The binder covers a stretch of RuvA where helices meet loops: an acidic helical face, a neighboring hydrophobic patch and an extended polar loop. RuvA is a subunit of the Holliday junction branch migration complex, here from Syntrophomonadaceae, and the binder is a nanobody. Every structure and binding outcome below is a prediction, with no measurement behind it.

Target sequence: MISFLRGELYALNTETVTIEVNGVGYEVYIPNVNQLSVNLGKEVLIHTYLQVLDNEFKLYGFENKEDLELFKLLISVSGIGAKAALNVLGTINPINFYNAIMSSDEKTLTKIPGIGKKSAQRIIFELKDKLKNHEMPTVKQNDQKVKQDEELIEAMETLGYSRSEVYPVIVKMEKAGELSGDIQKDLKVVLRNIANKVL

Starting nanobody: QVQLQESGGGLVQAGGSLRLSCAVSGITLSEINTYWYRQAPGKQRELVAIILKIGLKLYADSAKGRFTISRDNTKNTVYLQMDNLKPEDTAVYYCNAKEDNDFYWGQGTQVTVSS

Co-folded model of the target and the binder:
Amino acid sequence: MISFLRGELYALNTETVTIEVNGVGYEVYIPNVNQLSVNLGKEVLIHTYLQVLDNEFKLYGFENKEDLELFKLLISVSGIGAKAALNVLGTINPINFYNAIMSSDEKTLTKIPGIGKKSAQRIIFELKDKLKNHEMPTVKQNDQKVKQDEELIEAMETLGYSRSEVYPVIVKMEKAGELSGDIQKDLKVVLRNIANKVL
Amino acid sequence: QVQLQESGGGLVQAGGSLRLSCAVSGITLSEINTYWYRQAPGKQRELVAIILKIGLKLYADSAKGRFTISRDNTKNTVYLQMDNLKPEDTAVYYCNAKEDNDFYWGQGTQVTVSS
């Protein structure tokens, strides 16, 4: 319907901005109104989503298409309304949001206004598979493997090795099928491979 | 055999631009998520940008507004366009792809931004 607005940032309100396009003022809900304050009186381009309700229209707006697409993904989750989705984009960086979903971190998600425990669980359940690769196995090994790699790297850093030294070794060993998934065993193997690299 | 090879790194003045490429073989990019990481000396490797299989692009706060991830499925290549570079962007940049339970990394490309 309305995909974007290009016009003058005419006014800032608490949760909305007014964008003037050829003499018409559009009220647009924004994740963080304060971030637009430096653009007051200047031309902006805002990507929009039109919500049609029985008695009103609401425009939701985003400075970039990526945030609009994430907003659309969020409102596709049952029980997640436009206000809650806007709060996600205004509260947490998208990569941190992605990481919270992939690690099933309900606690981080519930800190977002309008996201309770049930909504956080639903977001994780519905979005985790959409954000992973298409043909995922029915087993949950990808999430465990990512966590195990990070734990292994952190253990090696505690022993005094840099991440830049450790990570290529871990990748080579994973490709060769030399990691067991047991942190204690894998530490010994990584240490051996780092020592052999020096020699 | 899946292989990733980064290129396009180098030395650049602050405020300049670089375009990193990650040539991928052995796997179809349109079927997987692809990632750009970077690691500065003495720091943890950090995720900079993601392009999801579904086309959604995600950026770290440090990259948002300055970096653009993209892919060309006909060349099976992922790009990271880096604009308005700062000395803090100095790092080895790695592309990464994940298929099922397997991780695939490139060897990295050095980006050095002088003041």
């Amino acid at each position: 319907m309305i995909s974007f607005l290009r016009g003058e940032l005419y006014a800032l309100n608490t949760e909305t901005v007014t964008i003037e396009v050829n003499g018409v003022g559009y009220e647009v809900y924004i994740p963080n109104v304060n971030q637009l304050s430096v653009n007051l009186g200047k031309e902006v381009l805002i990507h929009t989503y039109l919500q049609v309700l029985d008695n009103e229209f609401k425009l939701y707006g985003f400075e970039n298409k990526e945030d609009l697409e994430l907003f659309k993904l969020l409102i596709s989750v049952s029980g997640i309304g436009a206000k809650a989705a806007l709060n996600v984009l205004g509260t947490i960086n998208p990569i941190n949001f992605y990481n919270a979903i992939m690690s099933s971190d309900e606690k981080t998600l519930t800190k977002i206004p309008g996201i309770g425990k049930k909504s956080a669980q639903r977001i994780i359940f519905e979005l985790k598979d959409k954000l992973k690769n298409h043909e995922m196995p029915t087993v949950k090994q990808n999430d465990q493997k990512v966590k195990q790699d990070e734990e292994l790297i952190e253990a090696m850093e505690t022993l005094g090795y840099s991440r830049s030294e450790v990570y290529p070794v871990i990748v080579k060993m994973e490709k060769a099928g030399e990691l067991s998934g047991d942190i204690q065993k894998d530490l010994k193997v990584v240490l051996r491979n780092i020592a052999n690299k020096v020699l | 055999q899946v292989q990733l090879q980064e290129s396009g790194g180098g030395l650049v003045q602050a405020g300049g631009s670089l375009r990193l490429s990650c040539a991928v073989s052995g796997i179809t990019l349109s079927e997987i998520n692809t990632y750009w990481y970077r690691q500065a000396p003495g720091k943890q490797r950090e995720l900079v940008a993601i392009i999801l299989k579904i086309g959604l692009k995600l950026y770290a706060d440090s990259a948002k507004g300055r970096f653009t991830i993209s892919r060309d499925n006909t060349k099976n290549t992922v790009y990271l366009q880096m604009d308005n570079l700062k000395p803090e962007d100095t790092a080895v940049y790695y592309c990464n792809a994940k298929e099922d339970n397997d991780f695939y990394w490139g060897q990295g490309t050095q980006v050095t931004v002088s003041s």

Numbering is sequential along each chain, with no antibody scheme applied. At the start, the binder's CDR2 lies across target E66, E69, I95 and Y98, while CDR1 and CDR3 meet target N133. Substitutions are always in the binder, and each variant is built on the baseline, the best design so far.

## Variant 1

I50L + I54L + F103V changes two CDR2 isoleucines and a CDR3 phenylalanine. I50 packs on target I95 and Y98, I54 grazes K130, and F103 has no stable contact. Predicted binding is much weaker, with no reliable pose. The hydrophobic patch may need isoleucine's particular branching, though the other substitutions could be responsible.

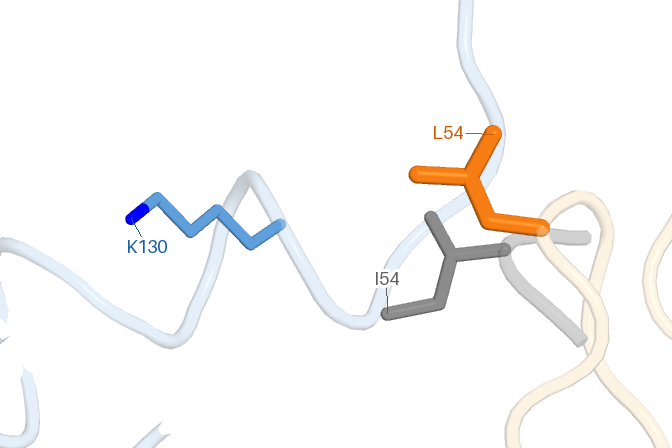
I54L near target K130, overlaid on the earlier pose, with the old side chain gray, the new one orange and target residues blue. In every panel, a dashed line is a polar contact in that particular model; the text counts only contacts that most of the models share.

## Variant 2

In E31F + K57D, CDR1's E31 only brushes target N133 and H134, while CDR2's K57 lies against E66. Predicted affinity decreases sharply, and no convincing complex forms. Aspartate beside the acidic E66 is a plausible source of repulsion.

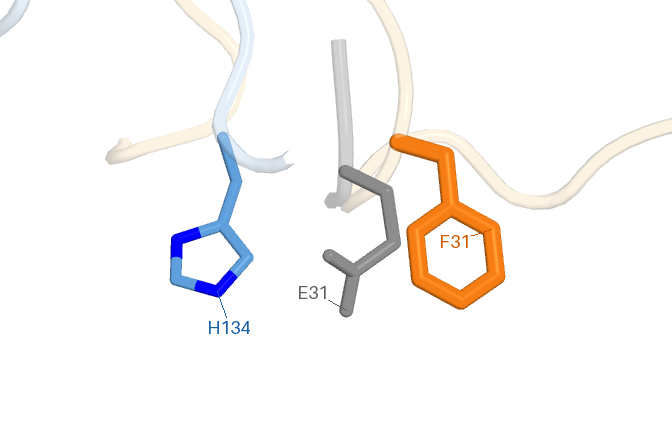
E31F near target H134, overlaid on the earlier pose.

## Variant 3

I50V + Y59D + K98R replaces I50 on the hydrophobic patch, Y59 against target E66, and K98 in CDR3. The backbones of Y59 and K98 hydrogen-bond to target N93 and N133, respectively. This is a far poorer predicted binder, without a dependable pose. Valine offers less packing surface, and aspartate again brings negative charge toward E66; either might hurt.

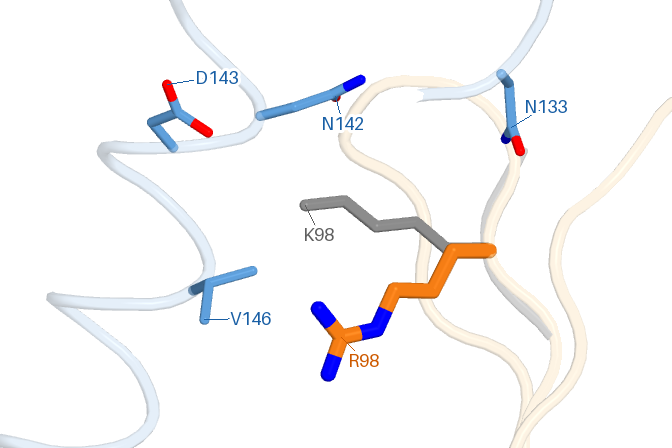
K98R with target N133, N142, D143 and V146, overlaid on the earlier pose.

## Variant 4

I32M + L52I + N101D touches all three CDRs. I32 rests on target N133, L52 skims Y98 and L131, and N101 has no lasting partner. Predicted binding is essentially unchanged, so the baseline stays. In a shifted pose, I52 packs on target Y98 and L131 and L58 gains P94, but M32 loosens from N133. These effects may cancel.

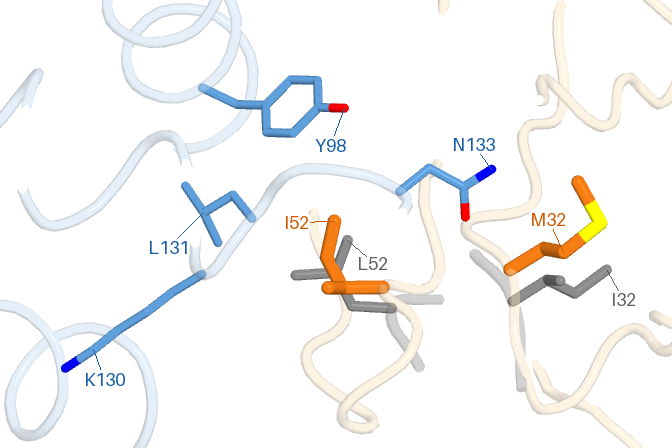
L52I and I32M with target Y98, K130, L131 and N133.

## Variant 5

L58T + K98R + F103R alters L58, which packs on target Y98, along with backbone-bonded K98 and the noncontacting F103. The combination is computed to be unfavorable, and its placement is uncertain. Threonine, smaller and more polar than leucine, probably covers the target's aromatic ring less well.

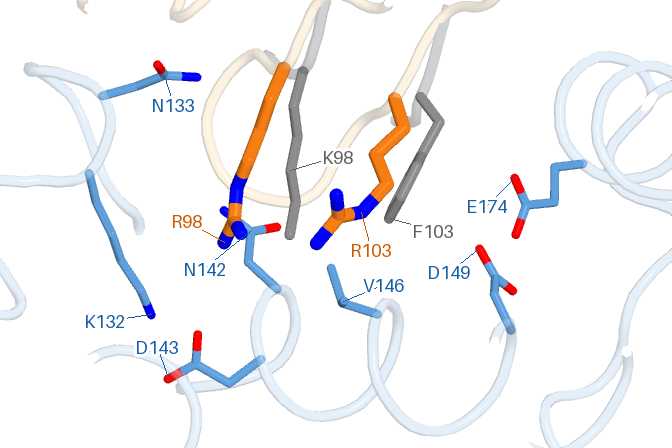
K98R and F103R with target residues including K132, N133, D143 and E174, overlaid on the earlier pose.

## Variant 6

K53A + D100K + D102V replaces a CDR2 lysine that grazes target K132, H134 and E135, plus two CDR3 aspartates without stable contacts. Predicted affinity increases, and this becomes the baseline. The pose shifts, with A53 settling on target H134 and L58 reaching P94, while K100 and V102 remain unengaged. A small side chain may let the target loop approach, although the more positive CDR3 could also contribute.

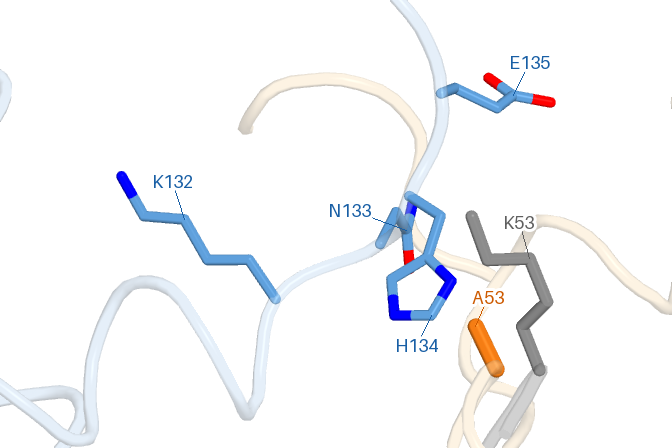
K53A with target K132, N133, H134 and E135.

## Variant 7

I50V + Y59G shortens I50, against target I95 and Y98, and strips the ring from Y59, whose backbone bonds to N93. Predicted binding is far weaker, and no pose is trustworthy. Glycine can still make backbone bonds, but its flexibility and the reduced packing at position 50 may destabilize this face.

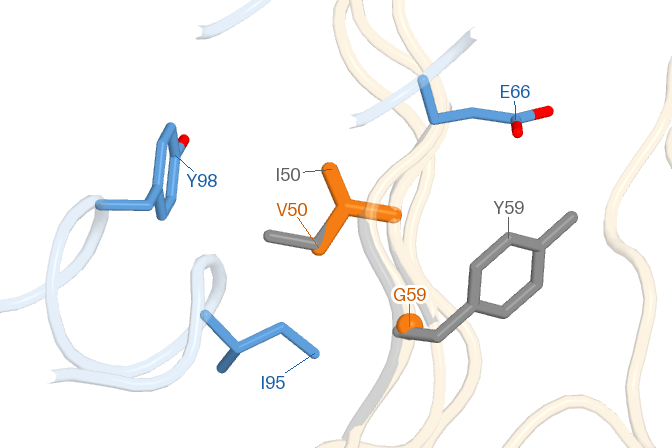
Y59G and I50V with target E66, I95 and Y98, overlaid on the earlier pose.

## Variant 8

L56Y + V102Y introduces tyrosines at L56, which lies on target E69, and at V102, which has no steady partner. The pair is computed to be strongly unfavorable, leaving the binding mode unresolved. A rigid ring may not fit against the target helix as leucine does.

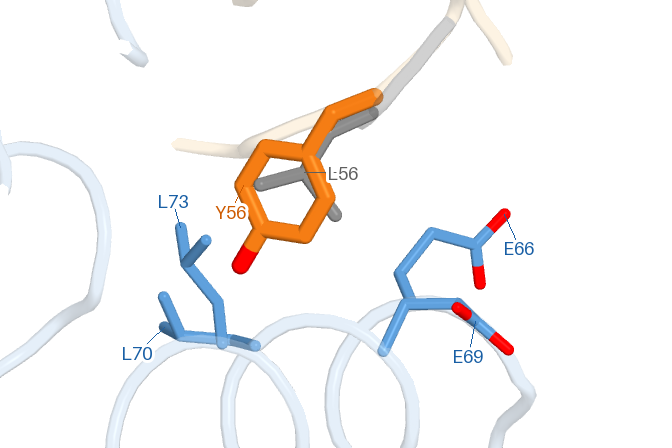
L56Y with target E66, E69, L70 and L73, overlaid on the earlier pose.

## Variant 9

I27R + N33Q changes CDR1. I27 has no stable contact, whereas N33 hydrogen-bonds to the target L131 backbone and, through its own backbone, to N133. Predicted affinity decreases greatly, with no credible pose. Glutamine's extra carbon may put the amide out of register, though arginine could separately disturb CDR1.

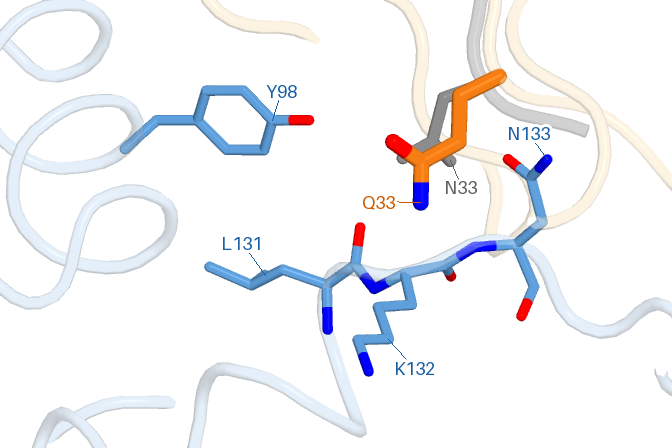
N33Q with target Y98, L131, K132 and N133, overlaid on the earlier pose.

## Variant 10

I50T + L56K + N101Y replaces I50 on the hydrophobic patch, L56 on target E69, and the unengaged N101. The result is a much poorer predicted binder that finds no clear placement. Threonine's hydroxyl probably suits the patch badly, and any attraction between K56 and target E69 fails to rescue the combination.

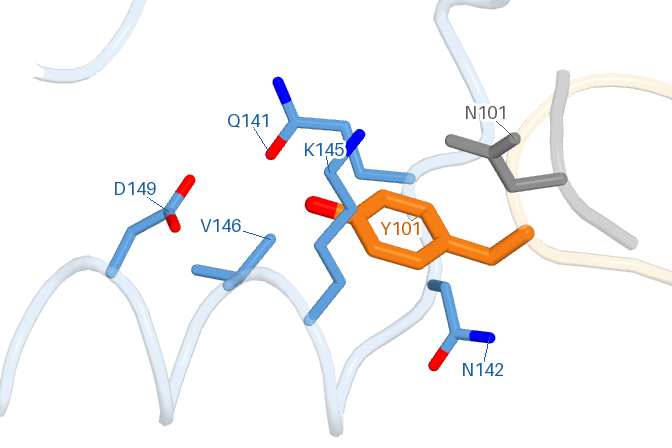
N101Y with target Q141, N142, K145, V146 and D149, overlaid on the earlier pose.

## Variant 11

I27V + I50G + Y59Q changes the noncontacting I27, I50 on target I95 and Y98, and Y59 with its backbone bond to N93. Predicted binding is drastically weaker, and the pose is unreliable. Glycine would leave a gap over the patch, although the loss of ring 59 may matter too.

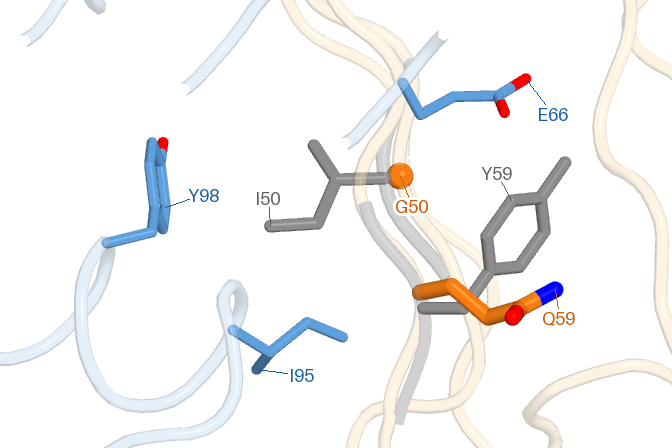
Y59Q and I50G with target E66, I95 and Y98, overlaid on the earlier pose.

## Variant 12

In I54P + L58Y + N101L, I54 now rests on target H134, L58 spans P94, I95 and Y98, and N101 has no regular contact. These substitutions are computed to be highly unfavorable, with no settled complex. Tyrosine may crowd the patch, or proline may distort CDR2.

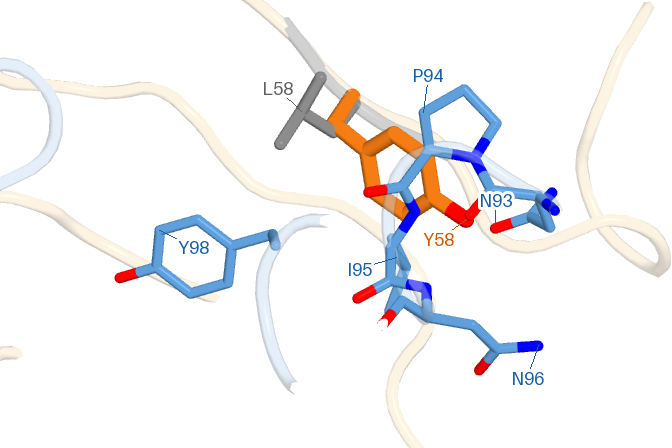
L58Y with target N93, P94, I95, N96 and Y98, overlaid on the earlier pose.

## Variant 13

A53P + Y59F + V102I alters A53 on target H134, Y59 with its backbone bond to N93, and the unengaged V102. Predicted affinity decreases. As the pose shifts, P53 loses H134 and L52 trades target Y98 for L131. F59 keeps the N93 bond and packs on E66, which makes proline the likelier cause.

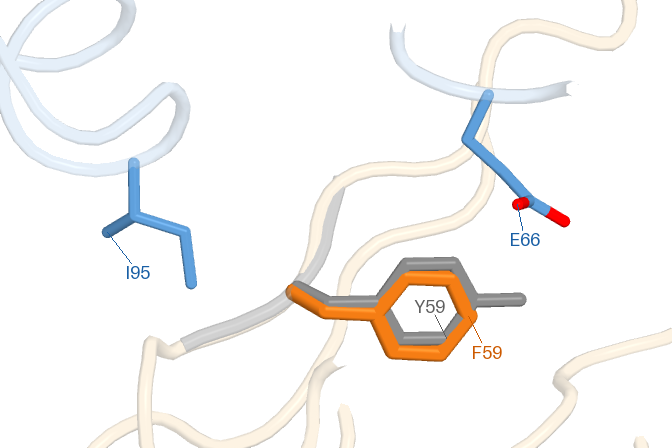
Y59F with target E66 and I95, the old binder overlaid on the new pose.

## Variant 14

L29V + E31N returns to CDR1, where L29 has no stable contact and E31 now shares a backbone-to-backbone hydrogen bond with target H134. Predicted binding is stronger, and both substitutions enter the baseline. In the shifted pose, N31 keeps that bond and also packs on target H134 and M136, while V29 stays out of contact. A shorter, neutral side chain may sit more comfortably near target E135, though valine could help shape CDR1.

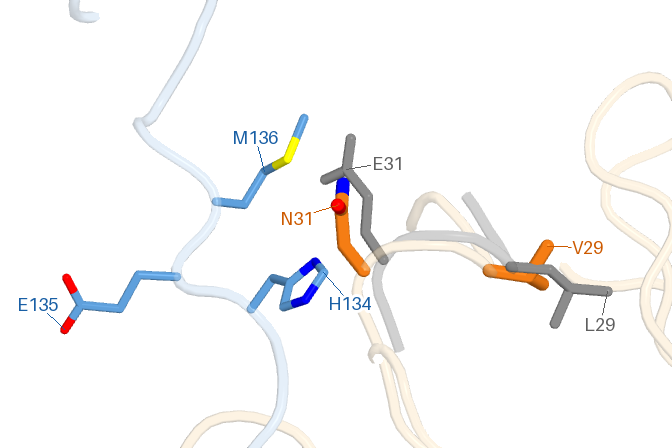
E31N and L29V with target H134, E135 and M136.

## Variant 15

A53L + Y59H + K98S replaces A53 on target H134, Y59 at E66 and N93, and K98, backbone-bonded to N133. This is a markedly poorer predicted binder. The pose moves: L53 lies on target K132 and N133, and H59 hydrogen-bonds to E66 but loses N93. S98 disengages, and N31 and N33 lose their backbone bonds to the target loop. Leucine's bulk may push that loop out of register.

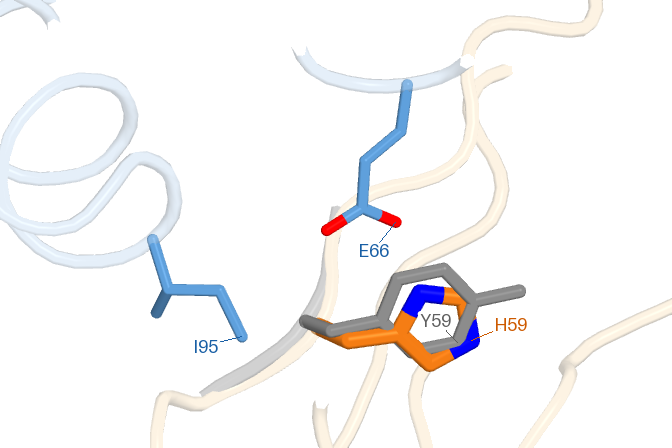
Y59H with target E66 and I95, the old binder overlaid on the new pose.

## Variant 16

In I32Y + Y35R + L52V, I32 rests on target N133, Y35 both packs on and hydrogen-bonds to Y98, and L52 contacts Y98 and L131. Predicted affinity decreases steeply. Y32 moves to target H134, R35 keeps only the hydrogen bond, and V52 keeps only L131. The shifted pose also breaks binder I50's contact with I95, A53's with H134 and Y59's bond to N93. Thinner packing around target Y98 is a likely contributor.

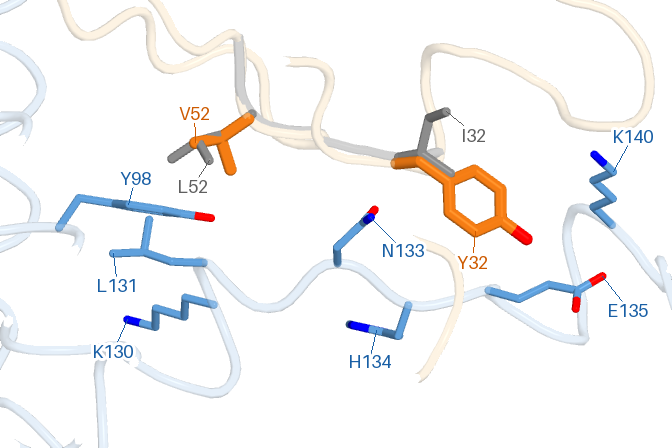
I32Y and L52V with target residues including Y98, L131, N133 and H134, the old binder overlaid on the new pose.

## Variant 17

K57R + Y59F + E99Y changes K57, now only brushing target E66, Y59 at E66 and N93, and CDR3's E99, which grazes N133. The set is computed to be favorable and becomes the baseline. R57 packs on target E66 and forms a salt bridge with it, while F59 preserves the tyrosine's contacts. Y99 lies on target E135, K100 gains a backbone bond to E135, and L56 reaches L70. Arginine's reach and the removal of an acid near E135 both plausibly help.

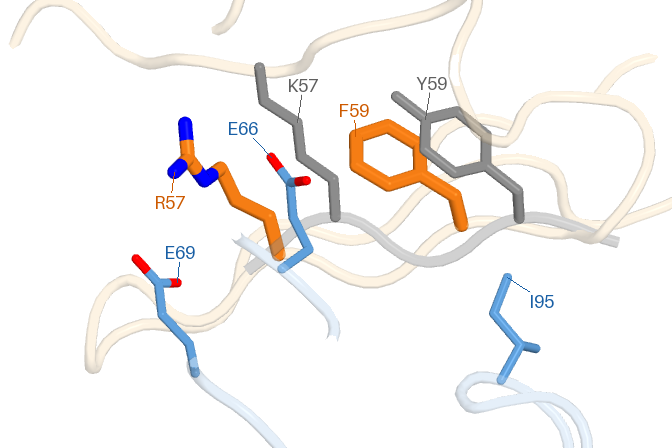
Y59F and K57R with target E66, E69 and I95.

## Variant 18

I32V + F59Y + K98P alters I32 on target N133, F59 at E66 and N93, and K98, backbone-bonded to N133. Predicted binding is weaker, so the baseline stands. All those contacts survive, and V32 adds target E135, so the contacts do not explain the decline.

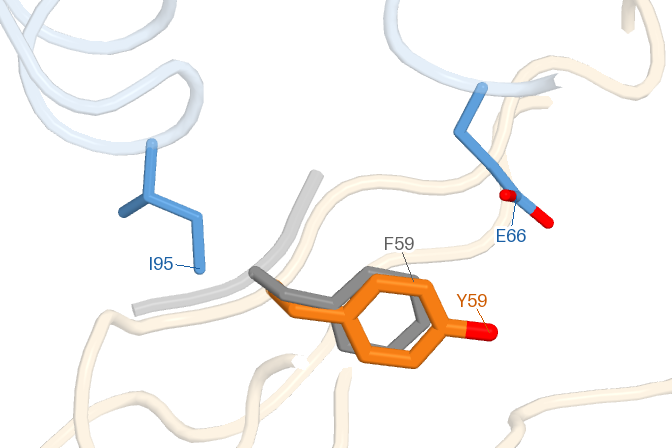
F59Y with target E66 and I95.

## The resulting design

Variant 17 is the best overall, a far better predicted binder than the start, with a confidently modelled interface. It carries L29V + E31N + K53A + K57R + Y59F + E99Y + D100K + D102V.

Final nanobody: QVQLQESGGGLVQAGGSLRLSCAVSGITVSNINTYWYRQAPGKQRELVAIILAIGLRLFADSAKGRFTISRDNTKNTVYLQMDNLKPEDTAVYYCNAKYKNVFYWGQGTQVTVSS

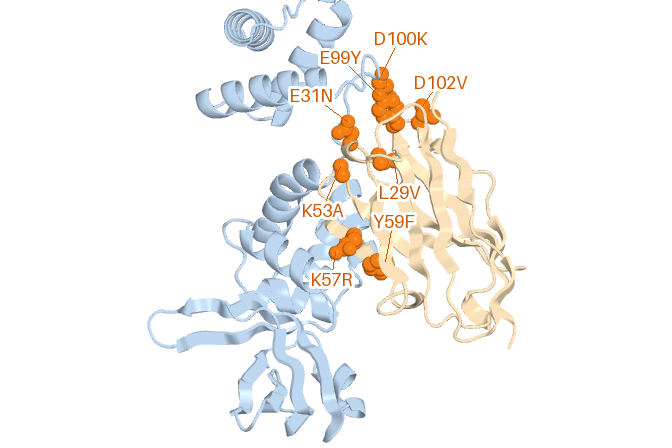
The final complex, with the target pale blue, the binder pale orange and side chains that differ from the start as orange spheres.

## What this target wants

No substitution was tested alone, so these preferences are inferences. Over target P94, I95 and Y98, the predictions favor aliphatic packing from binder L47, I50, L52 and L58, with Y35 supplying a ring and a hydrogen bond. Every variant that changes I50 is a much poorer predicted binder.

At the acidic helix, they favor binder R57 against target E66, framework K64 against D67, and L56 on E69 and L70. Position 59 suits phenylalanine or tyrosine, with its backbone and binder D61 both bonding to target N93.

Along target L131 to E135, they favor hydrogen bonds from binder N33 and the backbones of N31, K98 and K100, supported by packing from I32, a small A53 and an aromatic Y99.

The predictions argue against acids facing target E66, proline in CDR2, bulk at binder position 53, and smaller or more polar side chains over the hydrophobic patch.